We begin with a 70-residue minibinder that has no convincing seat on its target, an HNH endonuclease from Clostridium: the modelling cannot place it with any confidence. Every structure and binding outcome we discuss is computed, and none has been measured.

Here is the target: MLKCQICGKPADKHHIVYRSQGGVDFPLNFKYLCSEHHRGKSGPHKNRKLDLLYKVEMQQKLEKLLYKEFYTLDELVNLLQINKGMLKKLLKEYKLYKEGYRSFDVIYRLMGKKKYTEYMLQEYYDFIGNF

And here is the starting binder: MSRLERLIERALAFFEPDVLDHNPPRGDAREKLAAFREQMERFRESQDFEALKAYIARFGKENLGIDLPQ

Modelled complex:
Amino acid sequence: MLKCQICGKPADKHHIVYRSQGGVDFPLNFKYLCSEHHRGKSGPHKNRKLDLLYKVEMQQKLEKLLYKEFYTLDELVNLLQINKGMLKKLLKEYKLYKEGYRSFDVIYRLMGKKKYTEYMLQEYYDFIGNF
Amino acid sequence: MSRLERLIERALAFFEPDVLDHNPPRGDAREKLAAFREQMERFRESQDFEALKAYIARFGKENLGIDLPQ
């Protein structure tokens, strides 16, 4: 039984980057959340601050994991736990260099063709604070 | 540029389709944003700063769960 990472109640799988946003099935894109912390008022579907926080955290985890500039497809399969055929499909539009795929391109695609930084959290807080 | 126009520009930059799509089954972010943009044009015409702030606060609360100061 999956347990909510916030409160320990029964949970289901939440995609941090939603499938509708280009999100991919792999462990770093998953959180396990109960109904309230997933789809309720305390969850990312109804709380923009929390949604951004989870996405920024995911971006940072990917950057730490993929710290080198280039990775081969086989390295990416192993590190990300994404099926090889799926990865080839996802990365088809990005250049394959002699050294492999550029980590920035891989992370960008896995984040749904967007980069999530703490700057975006700062913009959120600036909008709130200067309203 | 006026305080009202600055707030409108900040709000339009803040409320984008990706931000509005927090409830995945609906997919109505583009329609919500179009309505928001049309209302911003109405506030440019009216110059009612307090009504503008109230509208933005309600919009943010209803669509994103944001508690904006009023």

Each mutant is built on the running best and compared with it, and mutations are always in the binder. The first pairs A11V with V19Q, both in helix 1, and predicted affinity falls. One mutation enlarges a small nonpolar side chain, while the other replaces a nonpolar side chain with an amide. Neither design is reliably placed, so there are no contacts to explain the decline.

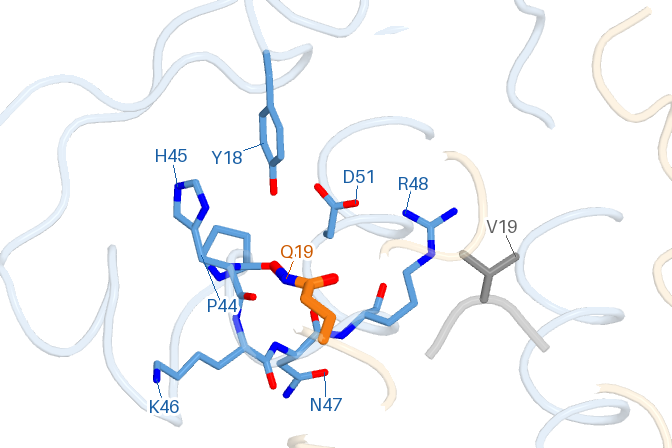
V19Q with the old binder overlaid on the new pose, showing the old side chain in gray, the new one in orange, and target Y18, P44 to R48 and D51 in blue. Here and below, any dashes link polar atoms that lie close in one sampled model; the discussion ignores those that don't recur across predictions.

Next comes K53N, in helix 3, which lowers predicted affinity. A long, positive side chain gives way to a short, neutral one. The pose is still uncertain, so we cannot tell whether length or charge matters, and we keep the starting design.

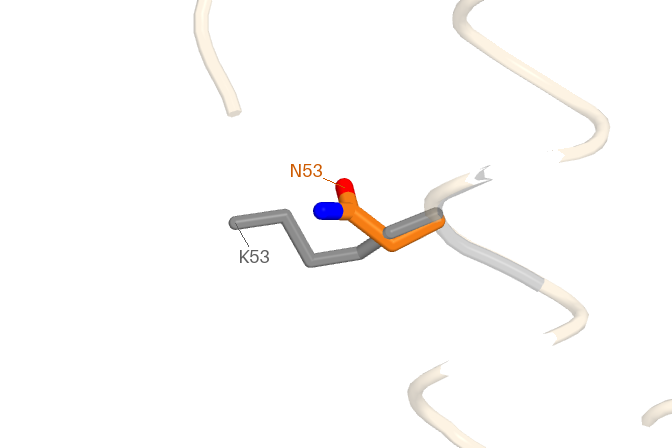
K53N with the old binder overlaid on the new pose and no target residue near enough to draw.

With P24G, in the loop after helix 1, predicted affinity stays about level. Glycine allows the backbone much more freedom than proline, but the binder still finds no definite position. The mutation is not kept.

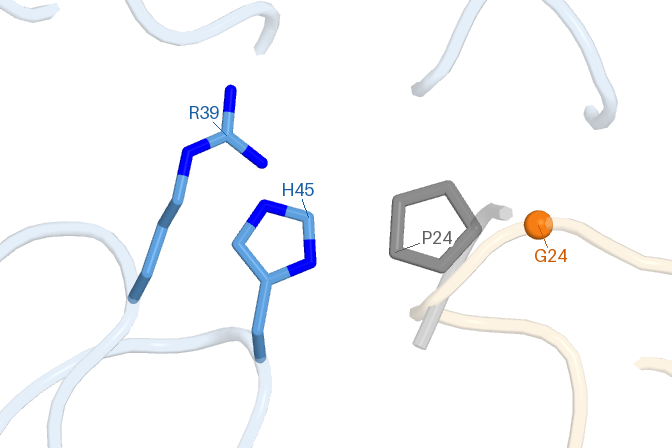
P24G, shown with target R39 and H45.

Now take P69V, in the loop at the binder's C-terminal end. Predicted affinity goes down. Valine preserves the nonpolar character and removes the ring, but without a dependable pose for either version, the cause remains open.

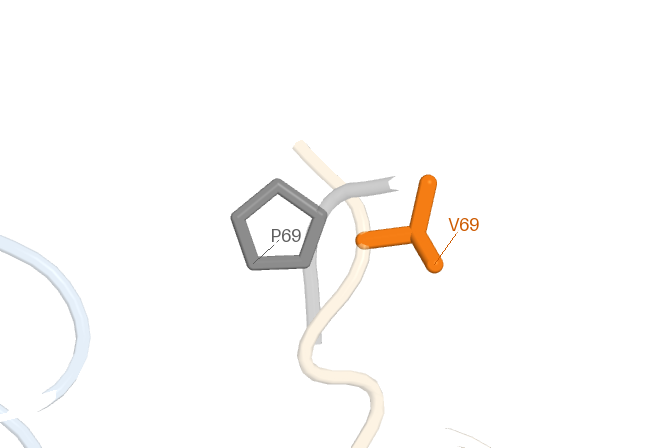
P69V with the old binder superimposed on the new pose and no target residue within drawing range.

Back in the loop after helix 1, H22F raises predicted affinity sharply. The binder now has a well-defined pose, with F22 lying against target H45, K46, N47, R48 and D51, where a loop runs into a helix. Those are polar residues, but their backbone and side-chain carbons offer a surface for a ring, and the more hydrophobic phenylalanine probably covers it better than histidine. This mutant becomes the running best.

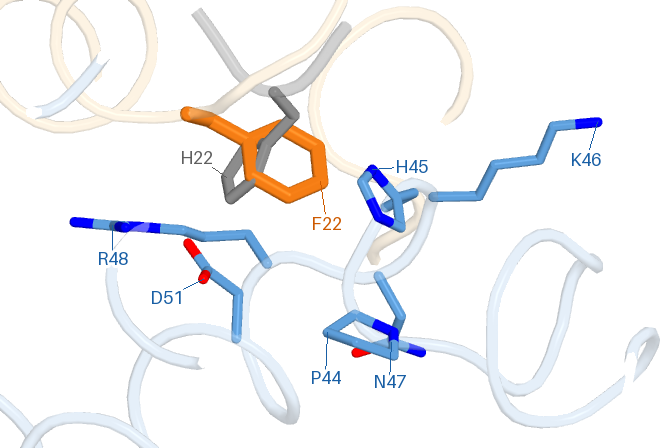
H22F with the old binder overlaid on the new pose, beside target P44 to R48 and D51.

On that background we combine D21Q, in helix 1, with R26M, in the following loop, and predicted affinity falls steeply. Binder D21 forms salt bridges with target R48 and K114 and a hydrogen bond with Y116, despite sitting near the like charge of target D51. Glutamine merely brushes target Y18. Methionine gives up the arginine's faint contact with target S20, and binder D18 loses its own bridge to R48. The lost charge pairs are the likeliest cause, though the two mutations are not tested apart.

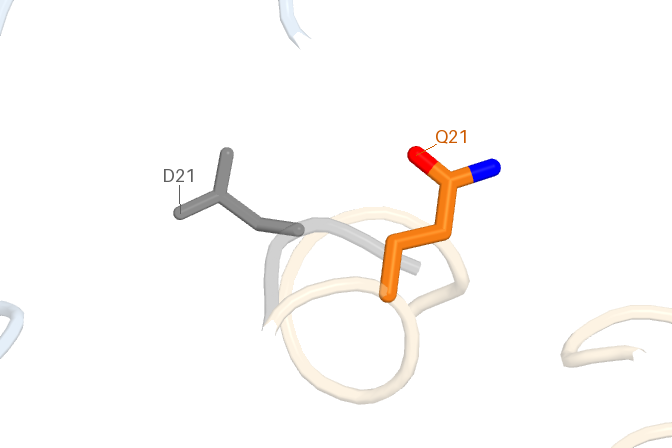
D21Q with the old binder overlaid on the new pose and no target residue close enough to show.

G65W and P69I, both in the C-terminal loop, together bring a large fall in predicted affinity. Glycine only grazes target K46 and N47, whereas tryptophan rests against K46, and binder F22 loses its contact with that lysine. Isoleucine meets target F131 just as proline does. Perhaps the bulky ring disturbs the F22 site, but either mutation could contribute.

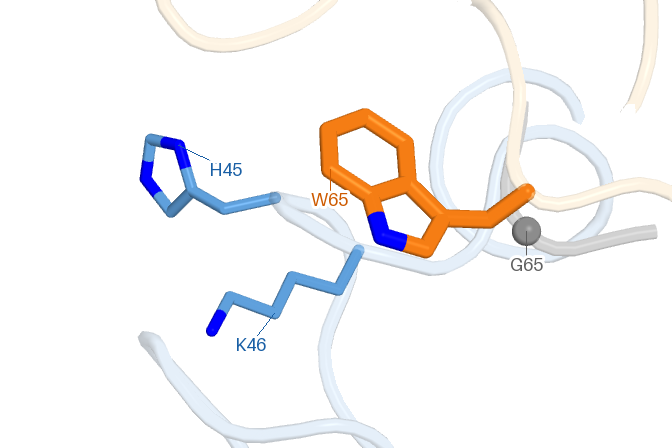
G65W beside target H45 and K46.

The next mutant carries F14W in helix 1 and P24F in the loop beyond it. Predicted affinity drops a long way. In the running best, F14 sits against target Y124 and F127, and P24 lightly touches target H45. With larger side chains at both positions, the binder can no longer be placed reliably. Crowding is plausible, though we cannot say at which site.

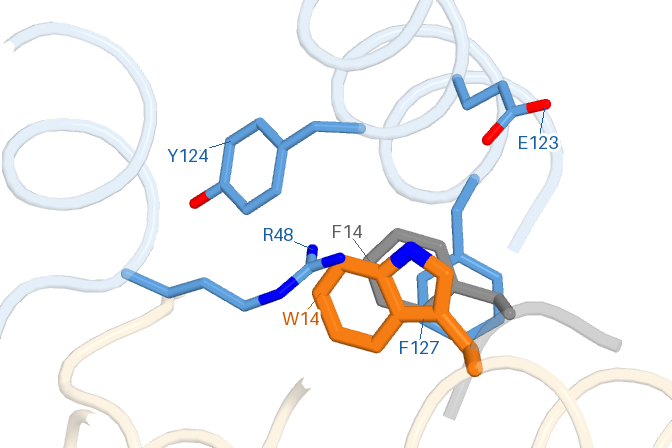
F14W with target R48, E123, Y124 and F127.

What about K53R, in helix 3? Predicted affinity falls heavily. Arginine retains the lysine's contact with target F131 and adds a hydrogen bond to its backbone, while binder R10, F22 and N23 also pick up contacts. However, binder D18 and D21 both lose their salt bridges to target R48. In this setting, those losses seem to outweigh the gains, so even a conservative swap calls for a look at the whole interface.

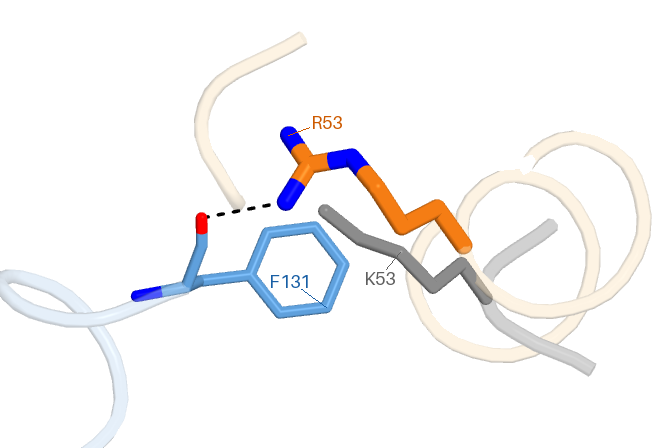
K53R next to target F131.

Putting D21Y in helix 1 together with P69F near the C terminus sends predicted affinity far down. Tyrosine cannot reproduce the aspartate's salt bridges to target R48 and K114, and phenylalanine needs more room than the proline that lies against target F131. The pose becomes uncertain, and either change might be responsible.

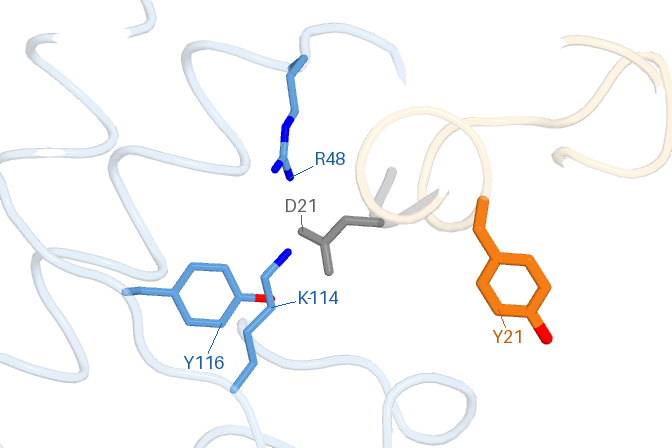
D21Y with the mutant overlaid on the earlier design's pose, near target R48, K114 and Y116.

For the loop mutations N23K and P69A, predicted affinity falls. Asparagine's contact with target Y18 gives way to a glancing one between lysine and target H45, and alanine has no steady partner where proline meets target F131. Binder P24 and I66 gain contacts with target Y18 and I128, respectively, but both salt bridges to target R48 disappear. The new packing apparently does not cover the losses.

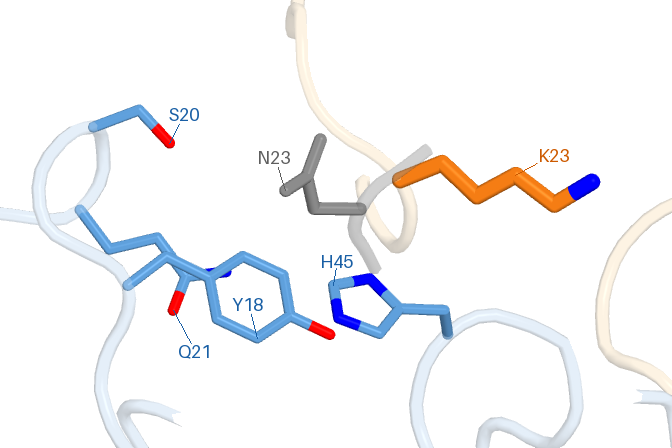
N23K with target Y18, S20, Q21 and H45.

We turn to I66E, in the C-terminal loop, and see a steep fall in predicted affinity. Locally the change looks attractive: glutamate keeps the isoleucine's contact with target Y124, adds a hydrogen bond to it, reaches I128 and forms a salt bridge with K49. Yet binder D18 and D21 again lose their bridges to target R48, which may be the greater cost.

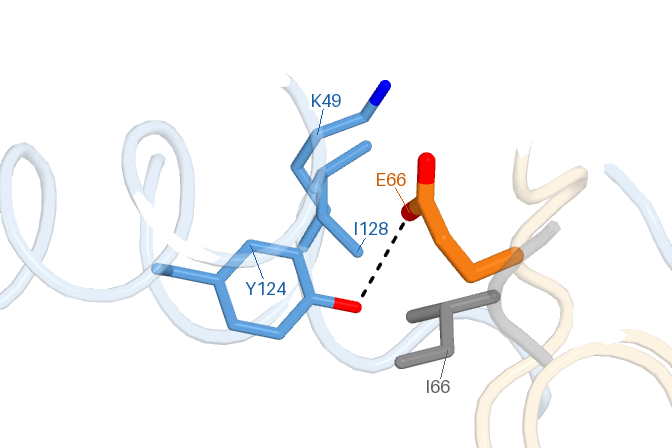
I66E among target K49, Y124 and I128.

F22Y adds a single hydroxyl to the ring in the loop after helix 1, and predicted affinity declines. Tyrosine occupies much the same site and makes hydrogen bonds to the target backbone from P44 through R48. The contacts alone do not explain the result. One possibility is that those bonds fail to repay the cost of taking the hydroxyl out of water. The running best still carries only H22F.

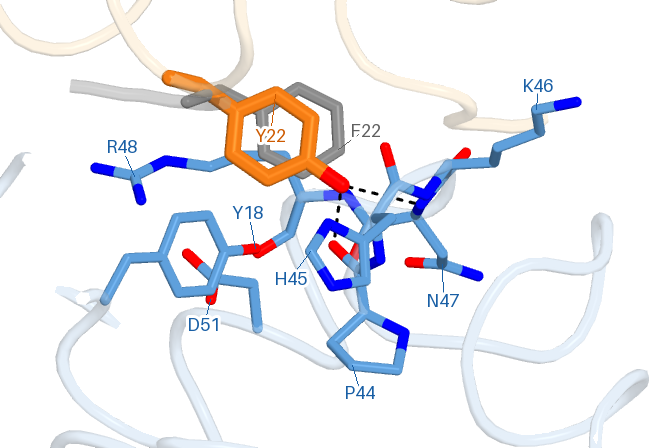
F22Y with target Y18, P44 to R48 and D51.

In helix 1, D18N turns an acid into its amide, and predicted affinity rises strongly. The salt bridge from this position to target R48 becomes a hydrogen bond, while binder D21 keeps its own bridge. Two neighbouring aspartates sharing one arginine may repel each other, and asparagine could relieve that strain while still holding R48. We carry D18N forward alongside H22F.

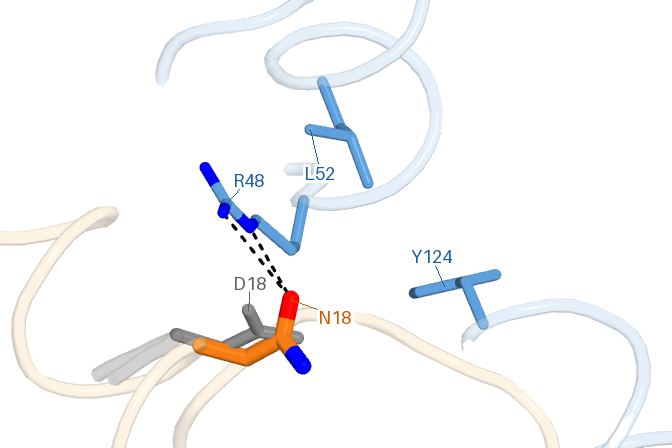
D18N beside target R48, L52 and Y124.

Now F14E in helix 1 is paired with L64W in helix 3. There is a large drop in predicted affinity, and the pose is no longer dependable. Glutamate puts a charge where F14 meets the rings of target Y124 and F127. Tryptophan adds bulk where L64 lies against target R48 and shares a backbone-to-backbone hydrogen bond with it. Either could unseat the binder.

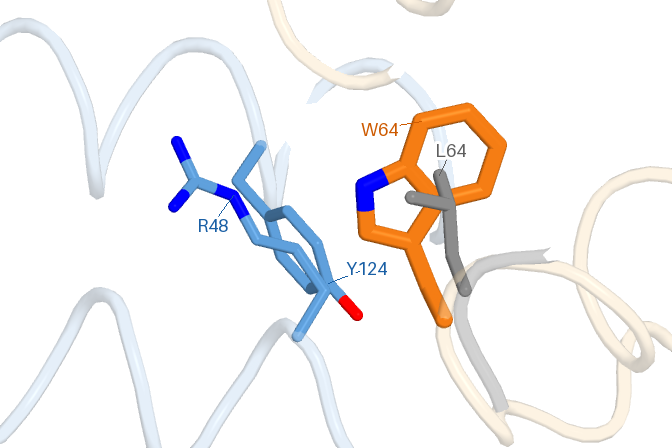
L64W with the mutant superimposed on the earlier design's pose, near target R48 and Y124.

D21G removes a helix 1 side chain altogether, and predicted affinity plunges. Glycine makes backbone hydrogen bonds to target Q21 and R48, but the salt bridges to R48 and K114 and the hydrogen bond to Y116 are gone. Because this mutation stands alone, it is cleaner evidence that the aspartate matters, probably through its charge, although glycine may also loosen the helix.

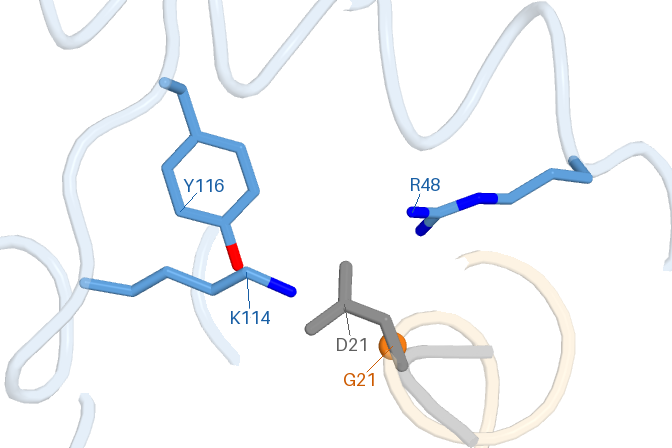
D21G with target R48, K114 and Y116.

Then K53R in helix 3 and I66E in the C-terminal loop return together, and predicted affinity rises. As before, arginine adds a hydrogen bond to the backbone of target F131, and glutamate adds a salt bridge to target K49, a hydrogen bond to Y124 and packing against I128. Binder N18 also settles against Y124, while binder F15 leaves target F127.

Remember that each mutation alone is very costly when the binder has D18. Here, with N18 in place, D21 keeps its bridge to target R48, which may let the local gains count. We cannot separate the effect of that background from the effect of the pairing. Both mutations join the running best.

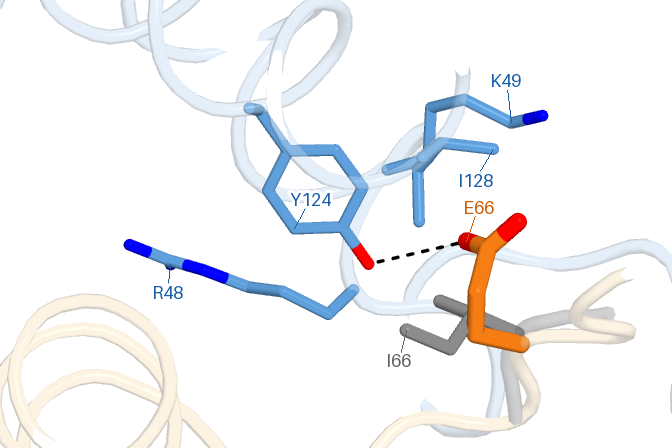
I66E with target R48, K49, Y124 and I128.

With N18M in helix 1 and L64F in helix 3, predicted affinity falls a great deal. Both original residues lie against target R48, and each makes a hydrogen bond to it, L64 through the backbone. Methionine lacks the amide, phenylalanine is bulkier than leucine, and the mutant has no trustworthy pose. That suggests a tight fit around R48, without telling us which change upsets it.

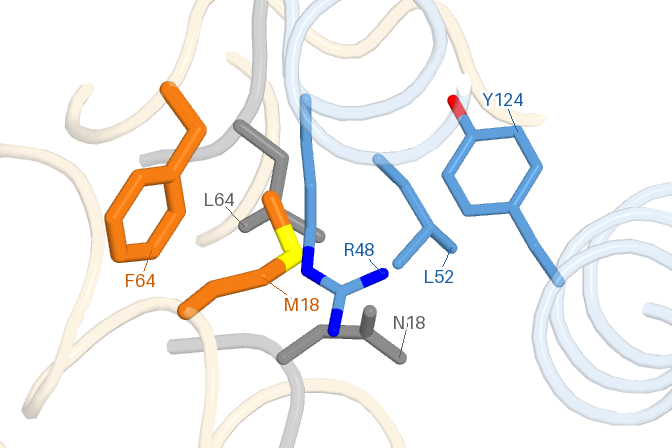
L64F and N18M around target R48, L52 and Y124.

R10N, in helix 1, leaves predicted affinity essentially unchanged. Arginine rests against target F127 and N130 and hydrogen-bonds to their backbones, whereas asparagine retains only the packing against F127. Binder D21 also gives up a backbone hydrogen bond to target Q21 and its packing against K114, though its salt bridges survive. The lost contacts appear to contribute little, and the running best keeps R10.

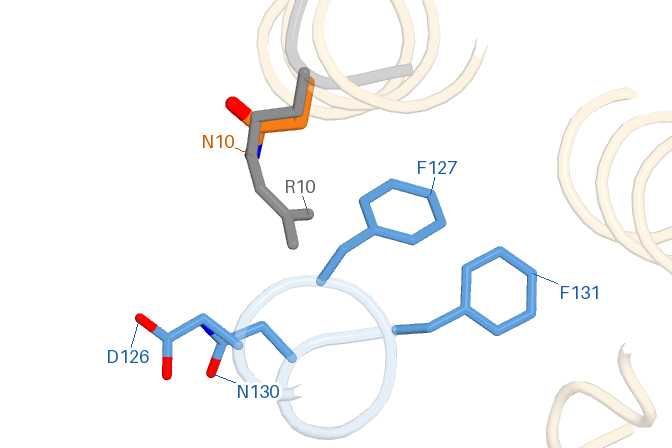
R10N with target D126, F127, N130 and F131.

So the best design overall carries D18N, H22F, K53R and I66E. Its predicted affinity is far above that of the start, and its interface is modelled with confidence.

Here is its sequence: MSRLERLIERALAFFEPNVLDFNPPRGDAREKLAAFREQMERFRESQDFEALRAYIARFGKENLGEDLPQ

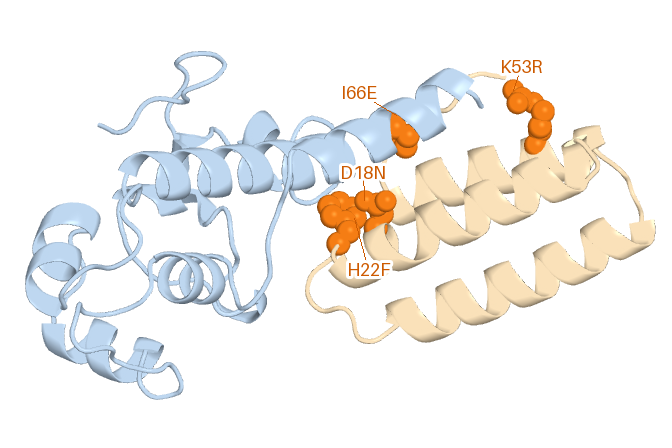
The whole final complex, with the target in pale blue, the binder in pale orange, and side chains that differ from the start as orange spheres.

What, then, does this target want from a binder? The predictions favor a closely fitted group around target R48. On the binder, that means phenylalanine at 22 against the target's H45 to R48 stretch, a neutral amide at 18, leucine at 64, and aspartate at 21 bridging target R48 and K114.

They also favor a largely nonpolar cover for target Y124, F127, I128 and F131. Binder F14, L68 and P69 supply it along with L7, A11, I56 and A57, though their individual contributions are not isolated. Binder R53 and E66 add polar contacts to target F131, K49 and Y124, and are favored as a pair with N18 present. Position 10 accepts either arginine or asparagine.

The predictions argue against removing the acid at binder position 21, adding a hydroxyl at 22, or gaining a contact elsewhere at the expense of the bridge from D21 to target R48. More tentatively, since the evidence comes from double mutants, they discourage a charge at 14 and bulkier side chains at 14, 64, 65 and 69.